# Mutational analysis of a minibinder against UPF0102 protein C8D85_0740

The target is UPF0102 protein C8D85_0740 from Gammaproteobacteria.

Target sequence: MLRKVISPTKKQSDGAKAERLAEQFLVQQGYQVIDRNVHCRAGELDLIMRSPCRQSIVFIEVRYRASKARGSASETITRQKFQRCLKSAEFWLMKHNLQQSQYQIDVIAIDGELSQSNIHWLQAVQV

Starting binder sequence: MSIYYRKYLYYKRKTRAILEEKAKEAKEDNPDNPGDAMDYLTDPEYELALGYFRMSKEYYALAQ

The predicted pose of the binder on its target:
């Protein structure tokens, strides 16, 4: 499986910047990073974090659109995308032998400029 | 130990057995730099392992 090459320089894609912004935002909320940019058969996992209160494993899908869409379009994921996220999360848990762990899937949507004020955080998304 | 906890352990072992077999295949293919065992699962093997994994989670929850 090919890994995405992440440049160590200052040049970053908007997607990579959005993921860093989401990560920084969640760390400020007390979350701890477990892993980033995990590739598996079912898809990719953008961020894997541990919540501060219940110590749940949180799989975060980061979505970014440079031009703001009206309404809630940037906050909604399709059923297909959600199922791929779910399968990827289950893969990761299975690989790490974590049958006992509580987990959830969150979405961080960013519309417009890359700033924390533009973050919309959807917790425990369900289909 | 409850019967639910025993079933949790049973399905946990079934999951692990599949993944360990694939880890062996990965090591045989490239002993110095084995690939990810998860990549050695065929589609039927993937669905079987995932099914066992889900069963183990269900029985763990019932045992609590």
């Amino acid at each position: 499986m090919l890994r995405k090459v992440i440049s160590p320089t200052k040049k970053q894609s908007d997607g990579a910047k959005a993921e860093r912004l989401a990560e920084q935002f969640l760390v400020q909320q007390g979350y701890q990073v477990i892993d980033r940019n995990v590739h598996c058969r079912a898809g990719e996992l953008d961020l894997i974090m541990r919540s501060p209160c219940r110590q749940s494993i949180v799989f975060i899908e980061v979505r970014y659109r440079a031009s703001k869409a009206r309404g809630s379009a940037s906050e909604t994921i399709t059923r297909q995308k959600f199922q791929r996220c779910l399968k990827s999360a289950e893969f990761w848990l299975m690989k790490h032998n974590l049958q006992q762990s509580q987990y959830q899937i969150d979405v961080i949507a960013i519309d417009g400029e890359l700033s924390q004020s533009n973050i919309h955080w959807l917790q425990a998304v369900q289909v | 130990m409850s019967i639910y906890y025993r079933k949790y352990l049973y399905y946990k072992r079934k999951t692990r057995a599949i993944l360990e077999e694939k880890a062996k295949e990965a090591k045989e293919d490239n002993p110095d730099n084995p690939g990810d065992a998860m990549d050695y699962l065929t589609d039927p093997e993937y669905e079987l392992a995932l099914g066992y994994f889900r069963m183990s989670k269900e029985y763990y929850a019932l045992a609590q």

All structures and binding outcomes reported here are computed, not measured.

## Trial 1: D43A

Binder D43, in helix 2, forms a salt bridge with target R41. The predicted verdict on D43A is detrimental, and the starting design remains the running best. Alanine hardly reaches R41. New contacts from binder Y46 and K57 apparently cannot offset the missing charge pair.

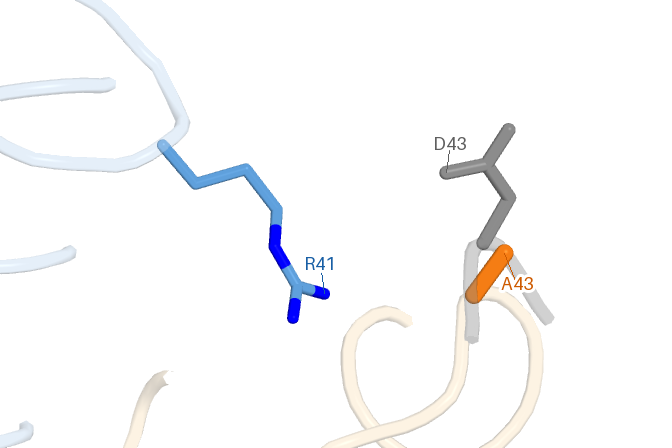
D43A beside target R41, with the old side chain in gray, the new one in orange and target residues in blue. Here and below, any dashes link polar atoms that lie close in one sampled model; only those that persist from model to model count as bonds in the text.

## Trial 2: Y46E and L50K

In helix 2, binder Y46 lies against target R41 and F91, and binder L50 against target E90. Y46E with L50K is a predicted loss for binding. The glutamate pairs with R41, but the lysine sits near the like-charged target K87, and salt bridges to target K87 and E90 disappear. Repulsion may contribute, although neither mutation is tested alone.

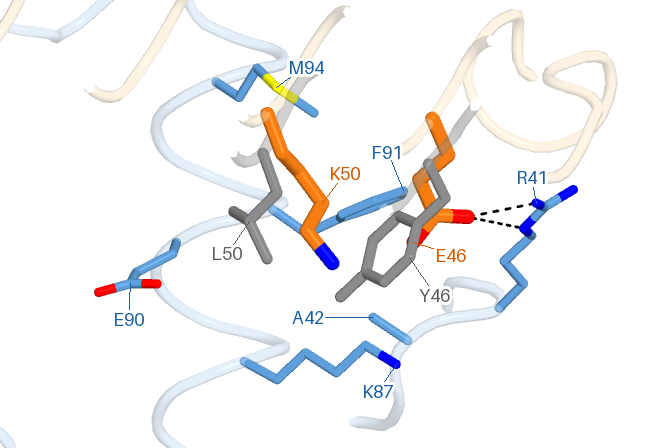
Y46E and L50K with target R41, K87, E90, F91 and M94.

## Trial 3: L19Y and D36Y

Binder L19, in helix 1, touches target M94, while binder loop residue D36 pairs with target K95. Introducing L19Y and D36Y is expected to lower binding. No reliable bound arrangement emerges, so crowding by the rings and loss of the salt bridge are only possible explanations.

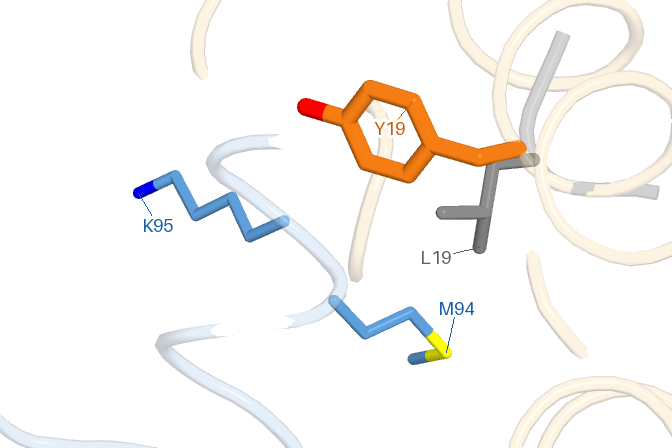
L19Y with target M94 and K95.

## Trial 4: Y8H

Binder Y8, in helix 1, hydrogen-bonds to target Q100. The Y8H variant is predicted to be inconsequential and is not retained. Histidine also bonds to Q100 and rests against it, suggesting that either polar ring serves.

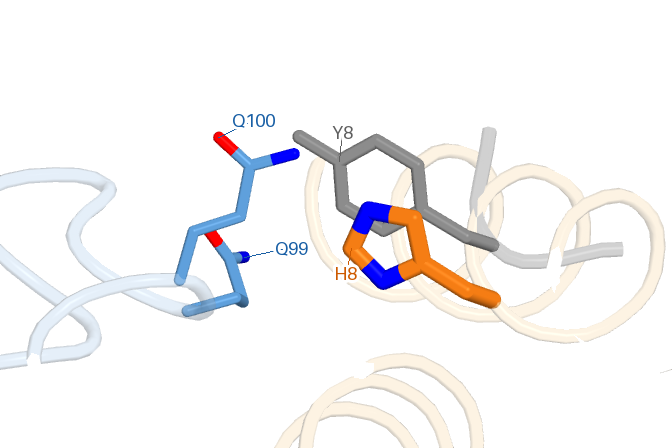
Y8H with target Q99 and Q100.

## Trial 5: F53L

Binder F53, in helix 2, sits among target E90, L93, M94 and Q99. F53L is a large predicted loss for binding. The binder can no longer be placed with confidence. Leucine is hydrophobic but probably cannot cover the same surface as the flat ring.

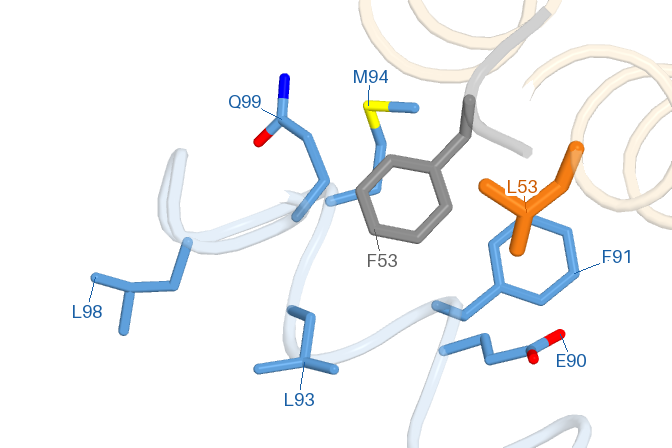
F53L with target E90, L93, M94 and Q99.

## Trial 6: R16T

Binder R16, in helix 1, only grazes target N97. Introducing R16T is expected to leave binding intact, and the running best is unchanged. Threonine is equally marginal to the interface, which likely explains the tolerance.

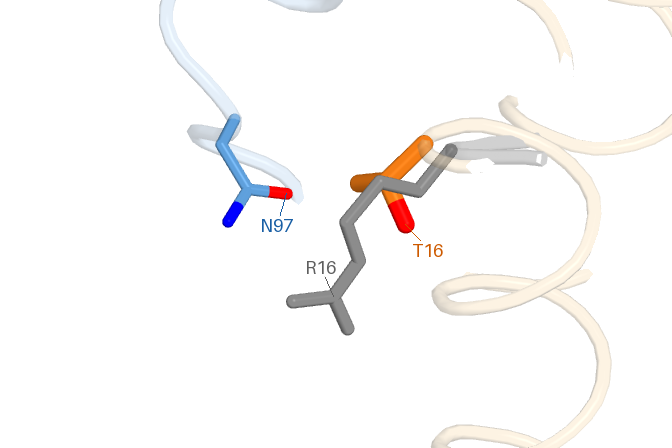
R16T with target N97.

## Trial 7: F53V

F53V replaces the binder ring that contacts target E90, L93, M94 and Q99. The computed verdict is strongly detrimental. Again the bound arrangement is uncertain, and the short, branched valine plausibly leaves this patch unfilled.

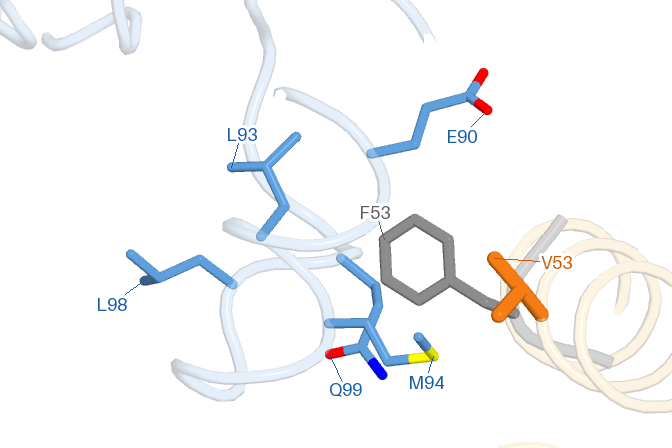
F53V with target E90, L93, M94 and Q99.

## Trial 8: Y60E

Binder Y60, late in helix 2, rests on target Q100. Y60E is a modelled loss for binding. Glutamate only skims target Q99 and Q100, and packing shifts elsewhere. The ring seems to supply contact surface that a flexible acid lacks.

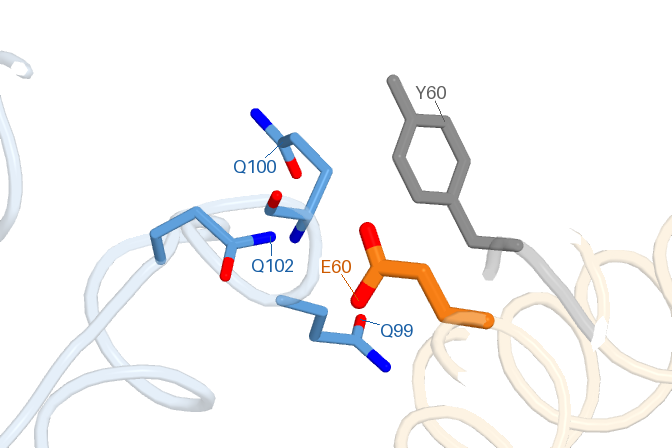
Y60E with target Q99, Q100 and Q102.

## Trial 9: K57R

Binder K57, in helix 2, lies against target Q99. Introducing K57R is predicted to raise binding, and the variant becomes the running best. Arginine keeps that contact, reaches target Y103 and hydrogen-bonds to the backbone of target Q99 and S101. Lysine makes those bonds in some variants, but arginine's broader set of donors probably holds the loop more consistently.

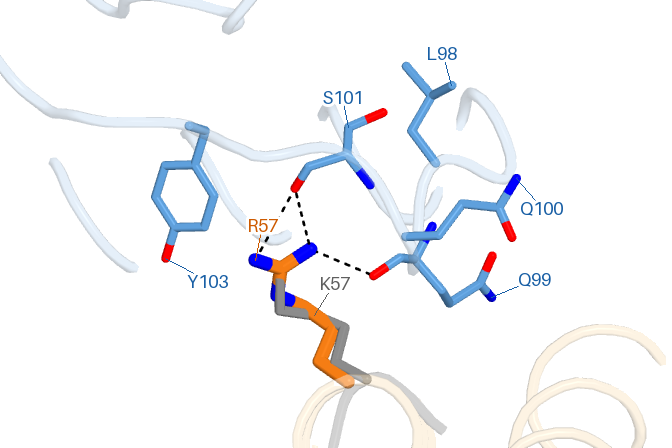
K57R with target Q99, S101 and Y103.

## Trial 10: Y60H

Y60H changes the binder tyrosine that meets target Q100. The predicted effect is negligible, so tyrosine stays. Histidine preserves the contact that glutamate weakened, consistent with a preference for a ring here.

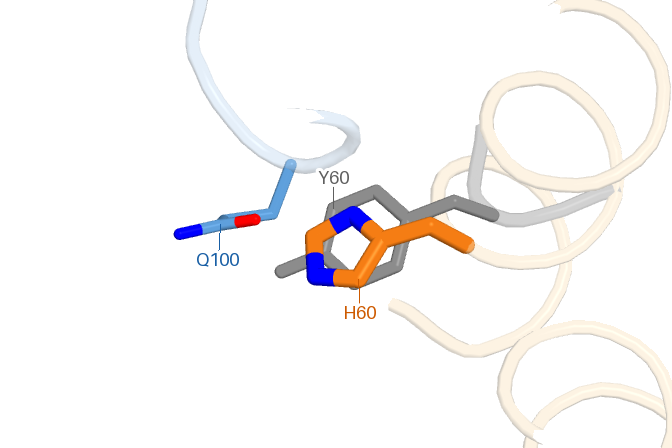
Y60H with target Q100.

## Trial 11: K12R

In the running best, binder K12 in helix 1 makes only faint contact with target N97 and Q99. K12R is computed to be binding-neutral and is not kept. Arginine settles against Q99, a contact that appears to add little.

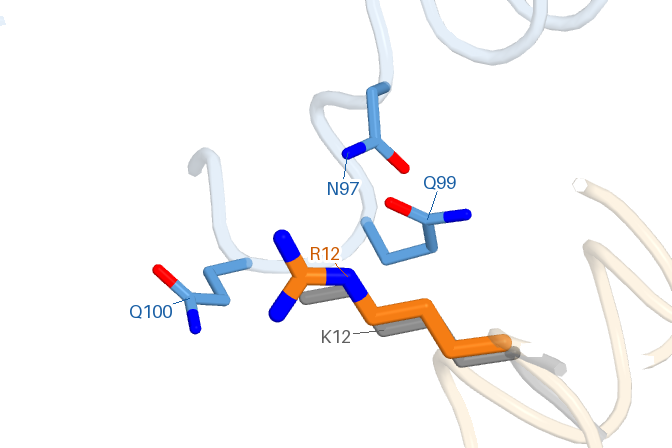
K12R with target N97, Q99 and Q100.

## Trial 12: F53Y

F53Y adds a hydroxyl to the binder ring lodged among target E90, L93, M94 and Q99. Introducing it is expected to lower binding sharply. Tyrosine touches the same residues, so the contacts do not explain the drop. One possibility is the cost of burying a polar group in a close-fitting site.

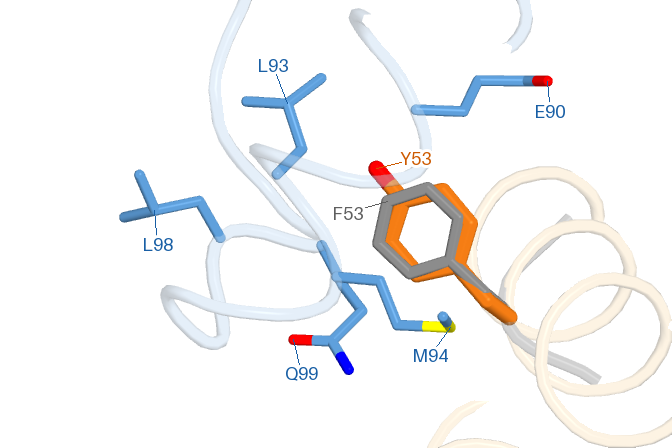
F53Y with target E90, L93, M94 and Q99.

## Trial 13: K12Y and L41E

Binder K12 brushes target N97 and Q99, and binder loop residue L41 hydrogen-bonds through its backbone to target R41. The predicted verdict on K12Y with L41E is detrimental. The tyrosine bonds to N97, and the glutamate to the backbone of target R41 and A42. However, binder D36 and D43 lose their salt bridges, which may outweigh these additions. The effects of the two mutations cannot be separated.

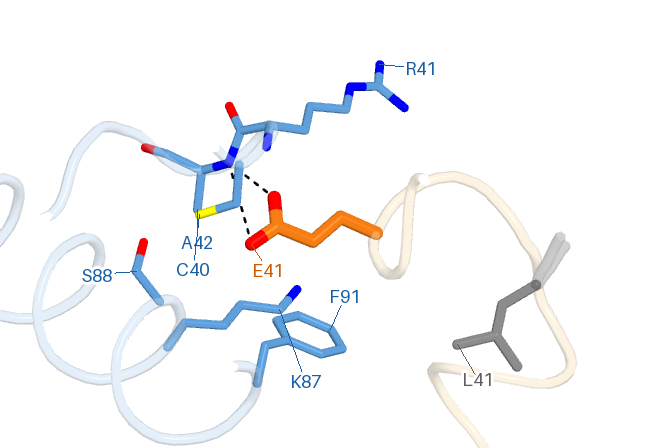
L41E with target C40, R41 and A42, the old binder superimposed on the new pose.

## Trial 14: E21R and M38Q

Binder E21, in helix 1, has no stable target contact. Binder loop residue M38 touches target F91, M94 and K95, and its backbone bonds to target R41. E21R with M38Q is a predicted gain for binding, and both enter the running best.

Binder R21 stays off the interface, while the glutamine hydrogen-bonds to the backbone of target H39 and R41 and contacts target C40 and F91. Binder L19 and L41 also meet F91. The amide's bonds are a plausible cause, but a contribution from E21R is not excluded.

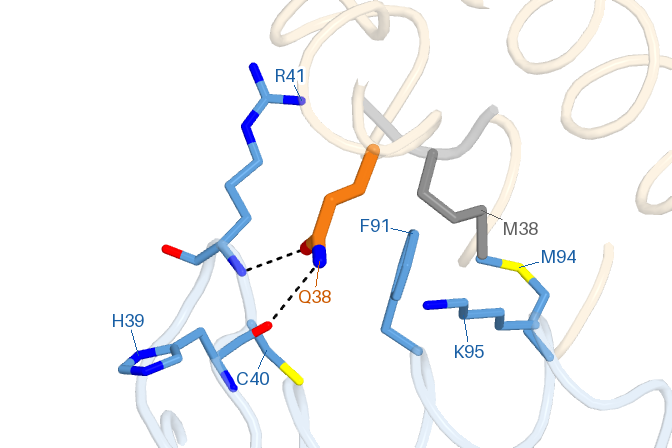
M38Q with target H39, C40, R41, F91, M94 and K95.

## Trial 15: D36L and Q38M

In the binder loop, D36 pairs with target K95, and Q38 bonds to the target backbone at H39 and R41. Introducing D36L and Q38M is predicted to lower binding. Leucine finds no lasting partner, and methionine returns to target F91 and K95. Removing the polar links is the likely cost, though each mutation's share is unknown.

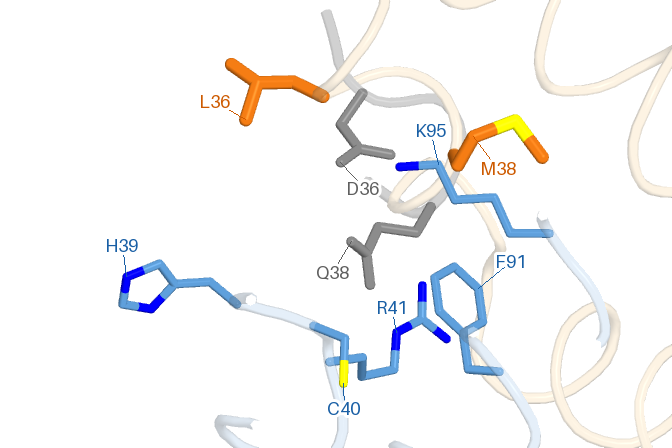
Q38M and D36L with target H39, C40, R41, F91 and K95.

## Trial 16: A37V

Binder A37, in the loop, makes no persistent contact with the target. The computed verdict on A37V is beneficial, and it joins the running best. Valine makes none either, and binder L19 loses contact with target F91, so the contacts do not account for the gain. The branched side chain may steady the loop between binder D36 and Q38.

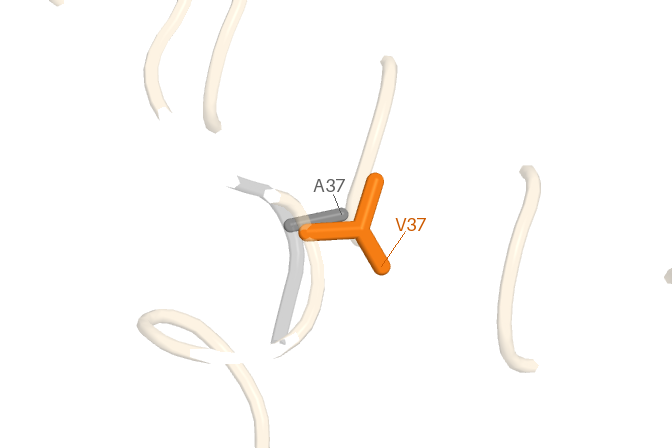
A37V, with no target residue close enough to draw.

## Trial 17: N33E

Binder loop residue N33 has no regular partner on the target. N33E is binding-neutral in the prediction and is not adopted. Glutamate also lacks a partner, so its charge is probably too remote to matter.

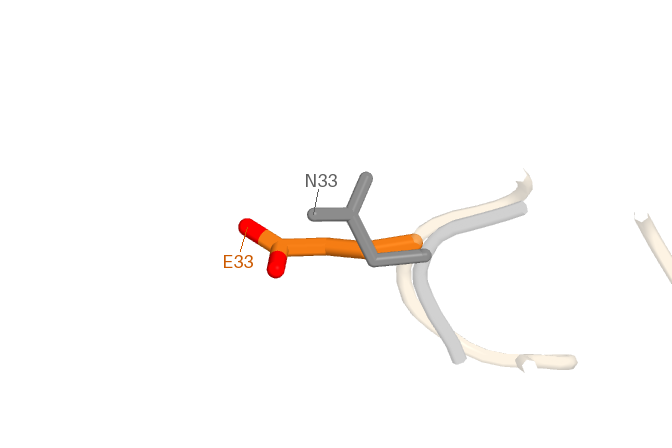
N33E, with no target residue nearby.

## Trial 18: E25R

Binder E25, in helix 1, lies outside the interface. Introducing E25R is expected to leave binding intact, and the running best stands. Arginine likewise stays clear of the target, which presumably makes the charge reversal tolerable.

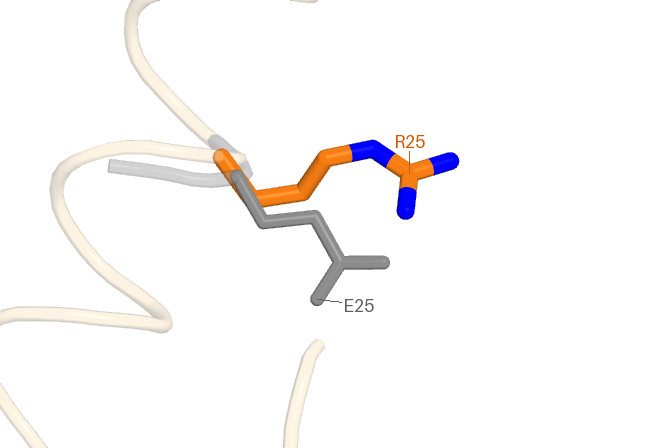
E25R, with no target residue within drawing range.

## Final design and target preferences

The overall best design carries E21R, A37V, M38Q and K57R. Its predicted binding is far better than that of the starting design, and its interface is modelled with confidence.

Final binder sequence: MSIYYRKYLYYKRKTRAILERKAKEAKEDNPDNPGDVQDYLTDPEYELALGYFRMSREYYALAQ

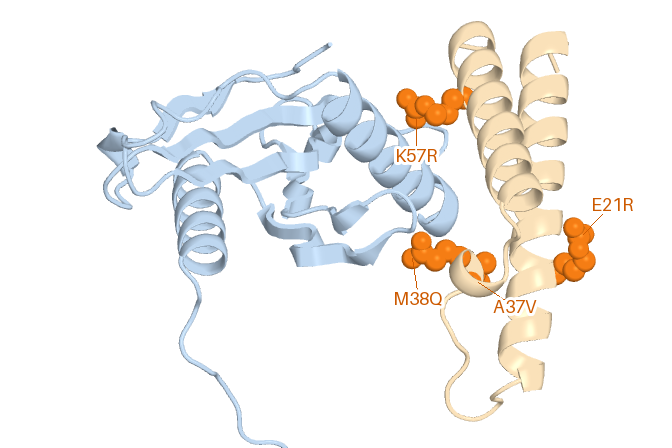
The final complex, with the target in pale blue, the binder in pale orange and side chains that differ from the start as orange spheres.

The predictions favor a largely hydrophobic binder face, including L19, Y46, A49, L50 and F53, against the target helix bearing F91 and M94. Binder position 53 calls for phenylalanine, since smaller aliphatic residues and tyrosine all fare much worse. Around this core, the favored design pairs binder D36, D43, E47 and R54 with target K95, R41, K87 and E90, respectively.

At the edges, the predictions favor side chains that bond to the target backbone: arginine at binder position 57 and, less certainly, glutamine at 38. They also favor valine over alanine at 37 and a ring at 60. They weigh against trading away salt bridges, even for new hydrogen bonds, and tentatively against placing a positive charge beside target K87.